Client: The target is an RNA-guided endonuclease of the InsQ/TnpB family from Streptomyces, and the binder is a nanobody.

Target: MPERREQRRRKGFEDSGRTYRLHPSPEQAERLREWGHTCRAVWNMALEQRIYVHRQRGKTLRSGEQCRFLTQARRDLEWVADLPSQAPQQVLRHLDRAYDFWNPDHPADFPRFKKRTSRVAIPLPGQAVRVTKLNRHWASARVPKLGEVRFRLSRSLGGEIRNVSIRADAAGRWFIAFGVRVPARWAPPNGKPPVGVDFGVKHSAYLSDEEAPDSWTGP

Starting design: QVQLQESGGGLVQPGGSLRLSCAASGSDLSDHWMGWYRQVPGKERELVATILVLGDTLFADSARGRFTISRGNAKNTVYLQMNNLKPEDTAVYYCWSQLVVNLDDQTWGQGTQVTVSS

This is the structural model for those sequences.
């Protein structure tokens, strides 16, 4: 029975989030901060488009339709084109997930705009980043348009990398977070990953009370 | 058809300030992104700053920290405040607007010259 094989495959895997200390060069860190600003811009522009199209046409845009707009924006706006194309595409997919989390049975709020003070977060799909172990304490991540960046390999990755997030904290320290798919038998004994699936979505910009109501009617 | 008219350009010494204005006519821009690009002769036009419909602002690295962008009360005027100007800020500055729901629907002004010279 094909159903039993598919159920075993589903039961044999789980997702786990792993975060590591990243060590970009000063030049790489500057570029990552620029990319963080661009990712925030893409999120806010895409969210504005969804709100305005819904208001004017009763239709909800999704990432598939917005990828066409992203392609045009990269042609017309040099600062959007500087970001590796995988990152803004992943931003749009994260916005889709934020839209999917809202429902009567799920307490997630409507997606919010990201503030200028929001943490830097650069999402990438797993296949965009190649990881190479250098020794037992260090690994390297090859990131599109950035090159090789070392990170402290404080533990093994344990599985297939599904997504990546490069982030900075308030102190200016850099981190790389991996969403990894692991066999259930290989899950760490304390295997609650801290929020590896939705790093950017739950920390997205907030739609303030004053911004949300008035934006639906326009100035 | 939307029309954009820039003003406020001129000659200024390094370290000085200028305020550019852009007034829109012919249509309501409440659902448009607005902003400023600049161009040095022989170079491609580059983004300086953008303000979104809900007031969020975006800056090129060269402008961040020195420039601010805002809309007027009626939302049909956009301003660029340029502080601590440097010779490399010398360019023609263009006002720009972009309909949020259609990226093919954008409008440019004629440009205003900014010259920063010792």

What is the site like?

Consultant: It is mostly helical. Hydrophobic target residues such as M45, F69 and W79 lie among charged ones such as R40, E48 and D76. All structures and binding effects here come from computer modelling, not measurement. Numbering runs sequentially along each chain, with no antibody scheme.

Client: In CDR3, V101 rests against target Y52 and V53. What does V101S do?

Consultant: The mutant ranks about the same, so the start remains the running best. Serine hydrogen-bonds to target Q56 and makes a backbone hydrogen bond with R57, perhaps offsetting the lost packing.

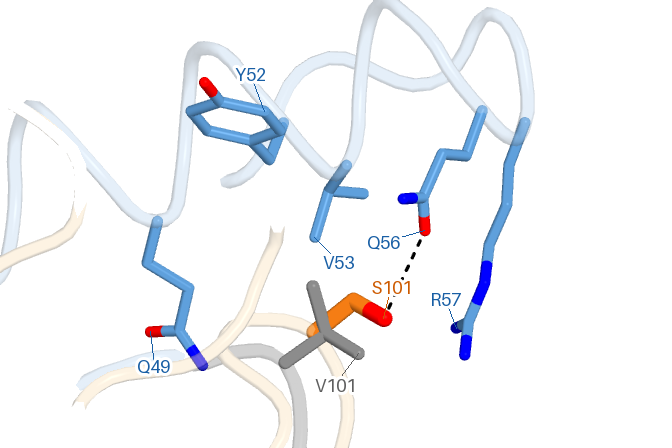
V101S near target Y52, V53, Q56 and R57, with the old side chain gray, the new one orange and target residues blue. Each close-up shows one of several predicted models, with close polar atoms joined by dashes; some don't hold up in repeat predictions, and the text doesn't count them.

Client: What about L54M, D56W, L58G and D104N? In CDR2, L54 touches target E48 and F113, D56 pairs with target R40 and N44, and L58 meets target A41 and W79. In CDR3, D104 grazes target Q72.

Consultant: It ranks far worse, with no reliable pose. Losing a salt bridge and hydrophobic packing together may be responsible.

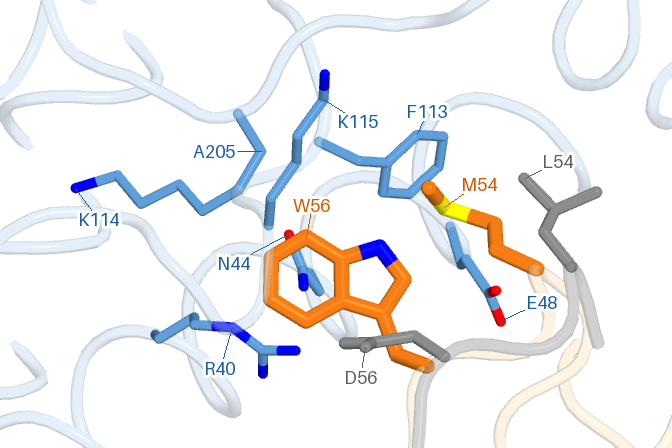
D56W and L54M overlaid on the earlier pose, near target R40, N44, E48 and F113.

Client: And L103Q alone? This CDR3 leucine lies against target F69 and Q72.

Consultant: That ranks worse, and its placement is uncertain. Polar glutamine probably suits the phenylalanine ring less well.

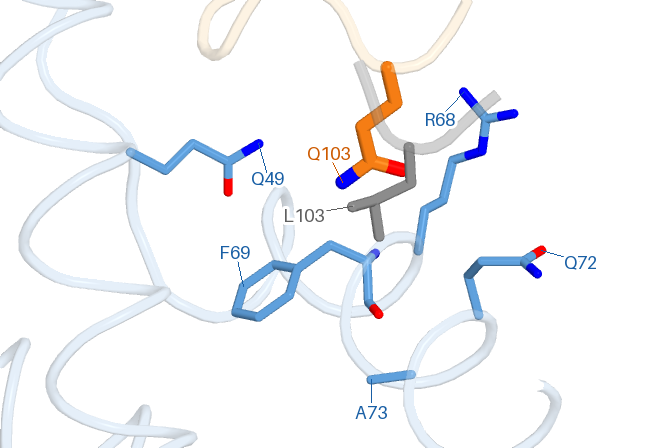
L103Q near target F69 and Q72.

Client: In CDR1, D31 touches target Y52 and hydrogen-bonds to Q56. How does D31K fare?

Consultant: Worse than the running best. No dependable pose emerges, but a positive charge may be unwelcome near target R55.

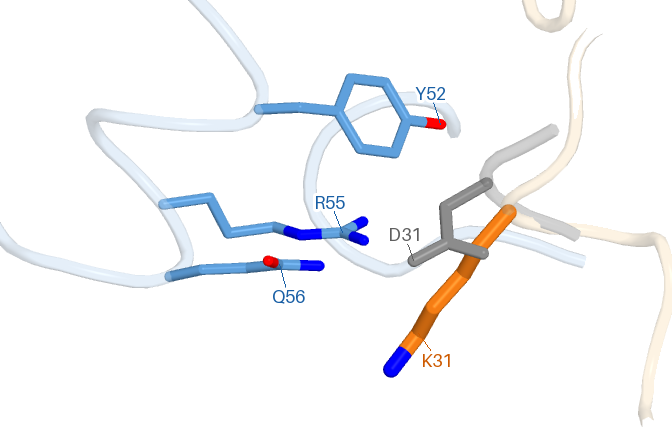
D31K overlaid on the earlier pose, near target Y52, R55 and Q56.

Client: Take L52I, V53T, L54F and V101I. The three CDR2 residues cover target N44, M45, E48, Y52 and F113, while V101 meets target Y52 and V53.

Consultant: The ranking is far worse, and the pose is unresolved. The chemistry changes little, so side-chain shape may matter.

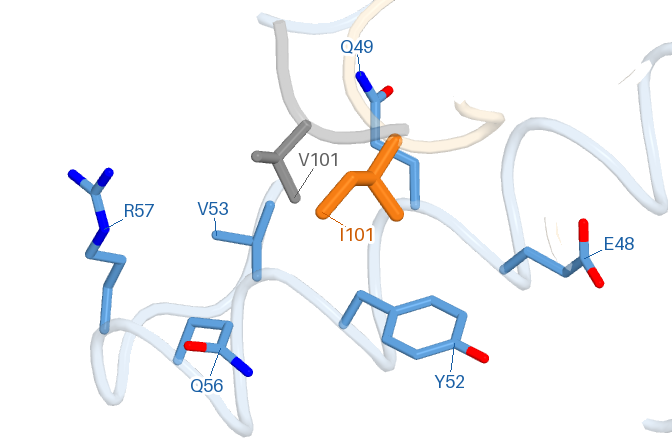
V101I near target Y52 and V53.

Client: What of V53L, D56K, V100S and L103S? Binder V53 contacts target E48 and Y52, and D56 pairs with target R40. V100 and L103 cover target Q49, F69 and Q72.

Consultant: This mutant ranks far worse and cannot be placed reliably. Lysine could repel target R40, and the serines remove hydrophobic surface.

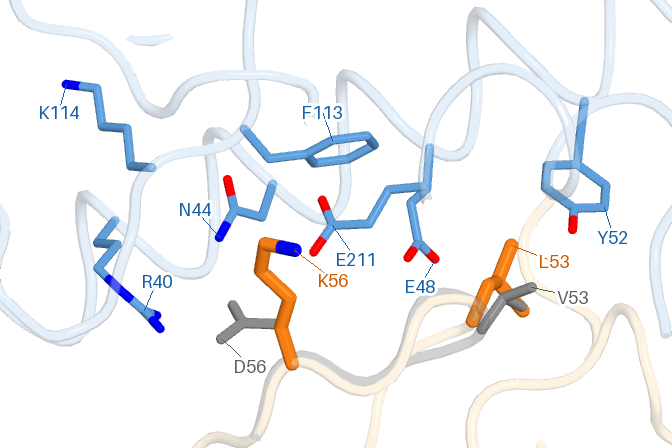
D56K and V53L overlaid on the earlier pose, near target R40, N44, E48 and Y52.

Client: How about L58F, Q98W, L103Y and D105Y? L58 touches target A41 and W79, and L103 touches target F69 and Q72. Q98 and D105 in CDR3 have no steady partner.

Consultant: It ranks better and becomes the running best, carrying all four edits forward. F58 keeps the leucine's partners and adds target R40. W98 brushes target D76 and L77, Y103 stays on target F69, and Y105 has no steady contact. Binder W33 also reaches target F69 now. Broad aromatic rings may fill the interface better, though no single edit can take the credit.

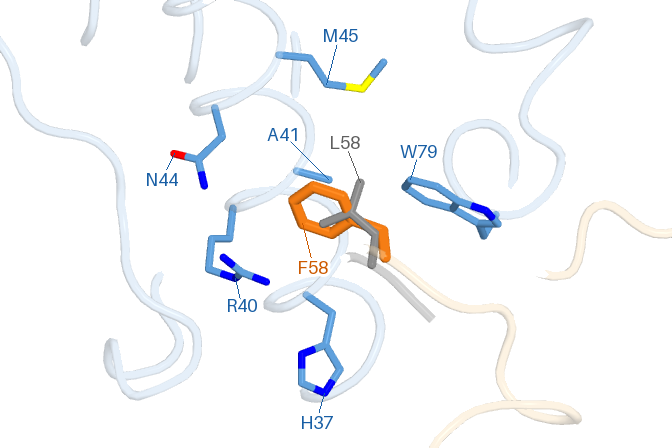
L58F near target R40, A41 and W79.

Client: On that background, consider D31L, L52W, V101W and Q106F. D31 meets target Y52, L52 meets target N44 and M45, V101 meets target Y52, V53 and R57, and Q106 grazes target D76.

Consultant: Together they rank far worse, leaving no trustworthy pose. The bulky rings may crowd the helical surface.

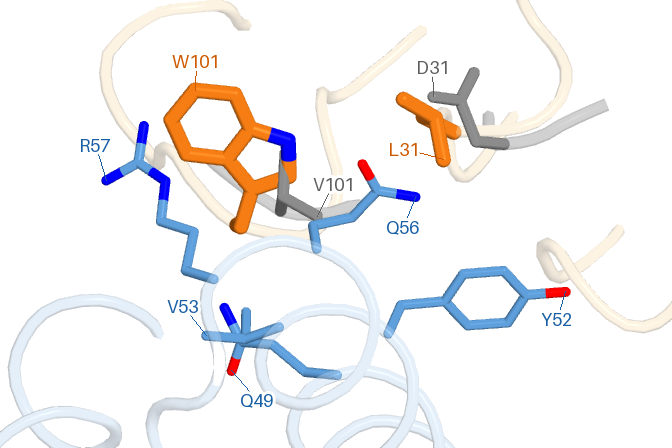
V101W and D31L near target Y52, V53, Q56 and R57.

Client: And L52I, D56N, V100L and Y103D? L52 and D56 contact target R40, N44 and M45, while V100 and Y103 contact target Q49, Y52 and F69.

Consultant: The mutant ranks far worse, with its placement unclear. Neutralizing binder D56 and putting a charge beside target F69 are both plausible costs.

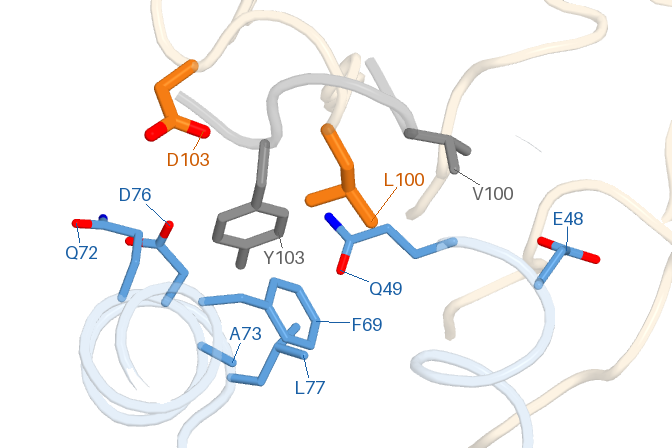
V100L and Y103D overlaid on the earlier pose, near target Q49 and F69.

Client: What happens with T50D, L54N, F58I and Q106Y? T50 and Q106 lightly touch target W79 and D76, respectively. L54 lies on target E48 and F113, and F58 on target R40, A41 and W79.

Consultant: They rank far worse. Without a reliable pose, I can only infer that the target's aromatic rings get poorer partners.

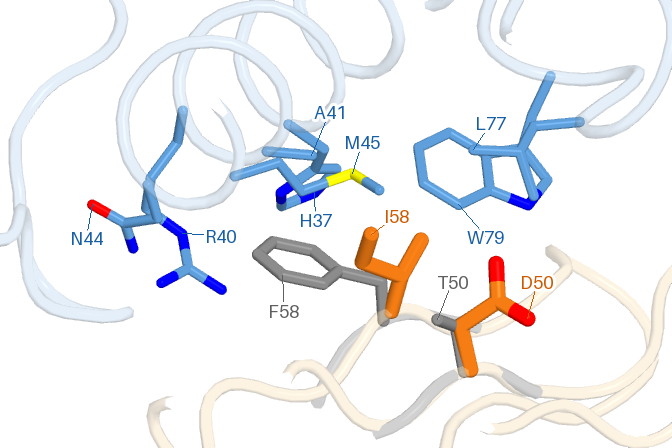
F58I and T50D overlaid on the earlier pose, near target R40, A41 and W79.

Client: Consider D31N, T57L, V101L and Y103R. D31 and V101 share target Y52, T57 grazes target R40, and Y103 rests on target F69.

Consultant: This set ranks far worse and has no settled pose. Arginine may suit target F69 poorly, but its effect is not isolated.

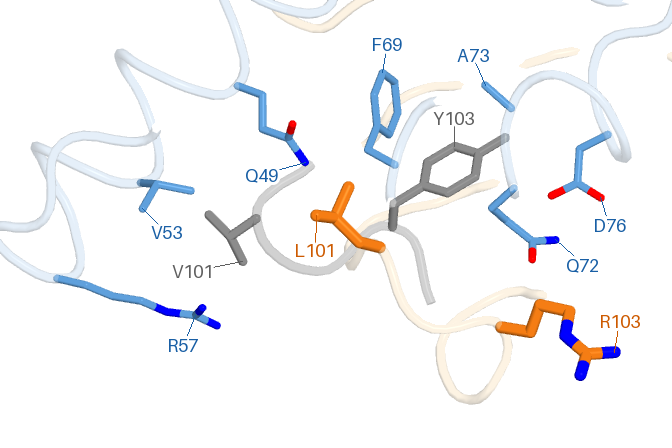
V101L and Y103R overlaid on the earlier pose, near target V53, R57 and F69.

Client: What about L52P, V53P, V101T and Y103H? The CDR2 pair touches target N44, M45, E48 and Y52, and the CDR3 pair touches target Y52, V53, R57 and F69.

Consultant: Far worse, with an uncertain pose. Consecutive prolines could distort CDR2 and disrupt its backbone hydrogen bonding to target E48.

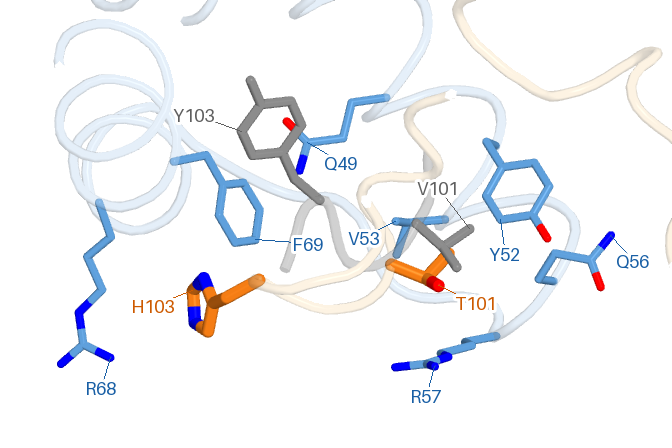
V101T and Y103H near target Y52, V53, R57 and F69.

Client: D56 forms a salt bridge with target R40 and a hydrogen bond with N44. What does D56E do?

Consultant: It ranks worse. Glutamate loses the salt bridge and only skims target N44 and K114. The charge is unchanged, so the extra length probably misplaces the carboxylate.

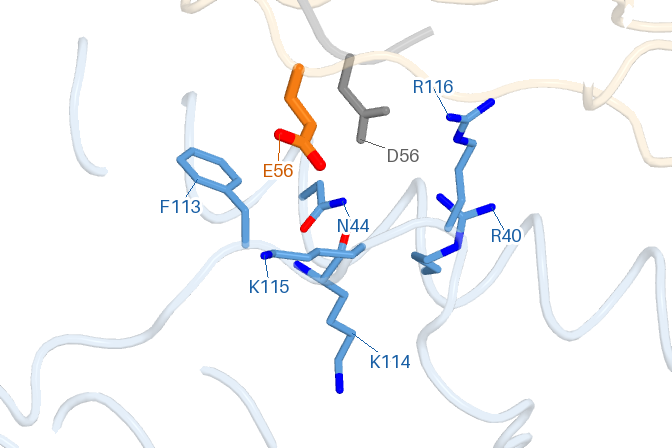
D56E near target R40, N44 and K114.

Client: And L52Y, where the leucine sits against target N44 and M45?

Consultant: That edit alone ranks far worse. No pose is dependable, but tyrosine is probably too large for the space leucine fills.

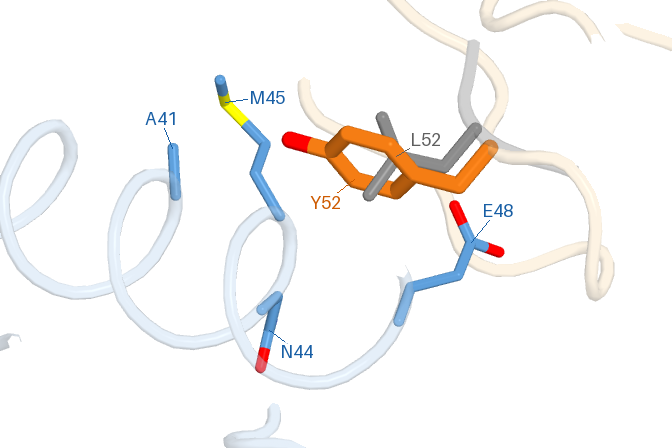
L52Y near target N44, M45 and E48.

Client: How does V101S fare on this running best, where the valine touches target Y52, V53 and R57?

Consultant: Here it ranks far better and joins the running best. Serine hydrogen-bonds to target Q56 and makes a backbone hydrogen bond with R57. It does the same in the starting design, so these contacts do not explain the difference. The four aromatic edits may seat the binder so that the bonds count for more.

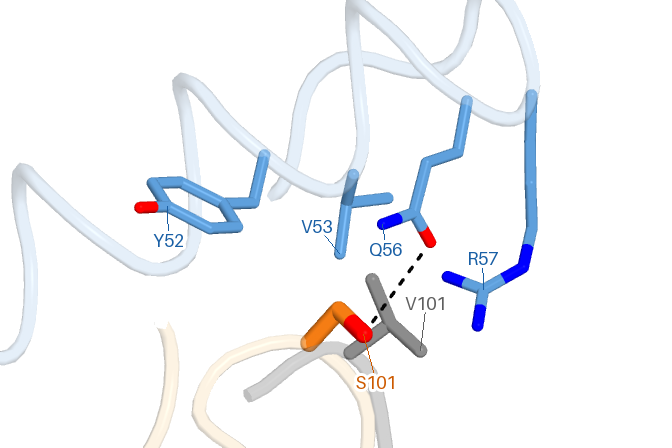
V101S near target Y52, V53, Q56 and R57.

Client: From there, take S30A, L52F, V53L and F58T. S30 grazes target Y52, L52 meets target M45 and W79, binder V53 meets target E48, and F58 covers target H37, A41 and W79.

Consultant: The result ranks far worse. A30 has no steady partner, F52 keeps only target M45, and T58 just brushes target A41. L53 engages target E48 and Y52, and some hydrogen bonds appear elsewhere. However, binder positions 50, 52 and 58 all lose target W79, which likely outweighs those gains.

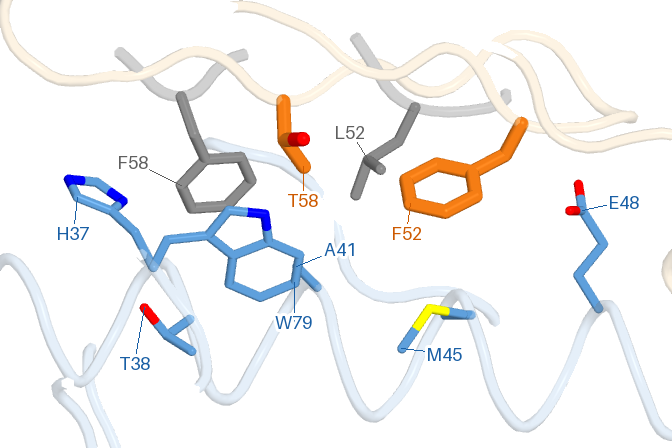
L52F and F58T near target H37, A41, M45 and W79.

Client: What about D31E, L54F, F58S and Q106R? D31 touches target Y52, L54 touches target N44, E48 and F113, F58 covers target H37, A41 and W79, and Q106 hydrogen-bonds to target D76.

Consultant: This mutant ranks worse. E31 adds a hydrogen bond to target Q56, F54 stays on target N44 and F113, and R106 forms a salt bridge with target D76. S58 keeps only target W79, while binder T50 loses its hydrogen bond to that tryptophan and L52 its packing against it. A looser fit there may cancel the gains.

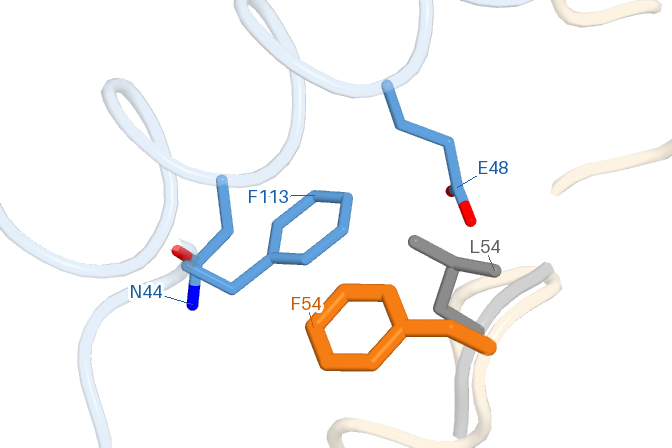
L54F near target N44, E48 and F113, with the old binder overlaid on the new pose.

Client: Which design comes out best overall?

Consultant: The one carrying L58F, Q98W, V101S, L103Y and D105Y. It ranks far better than the start, and its interface is predicted with confidence.

Final design: QVQLQESGGGLVQPGGSLRLSCAASGSDLSDHWMGWYRQVPGKERELVATILVLGDTFFADSARGRFTISRGNAKNTVYLQMNNLKPEDTAVYYCWSWLVSNYDYQTWGQGTQVTVSS

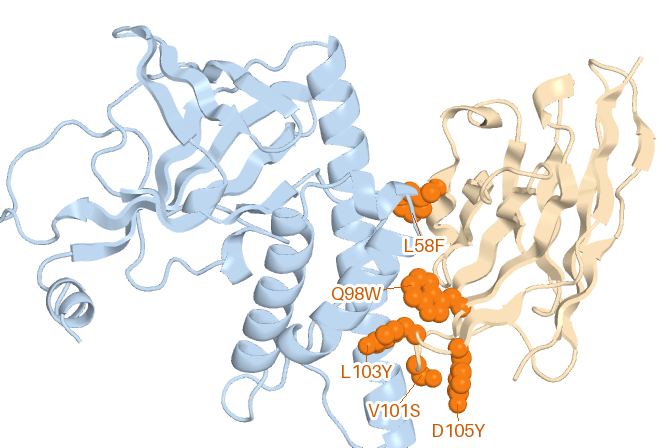
The final complex, with the target pale blue, the binder pale orange and side chains that differ from the start as orange spheres.

Client: So what does this target want from a binder?

Consultant: In CDR2, the predictions favor leucine at 52 against target M45 and W79, and a short acid at 56, where aspartate pairs with target R40 and R116. In CDR3, they favor small, polar serine at 101 beside target Q56 and R57, provided the aromatic edits are present.

Those aromatics are supported only as a group. F58 covers target H37, A41 and W79, W98 covers target F69, Q72, A73 and L77, and Y103 meets target R68, F69 and Q72. The modelled interface also rests on binder W33, L54 and V100 around target E48.

The predictions disfavor tyrosine at binder position 52, a longer acid at 56, lysine at 31 and glutamine at 103. Less directly, they argue against prolines in CDR2, small residues at 58, and trading the packing around target W79 for polar contacts elsewhere.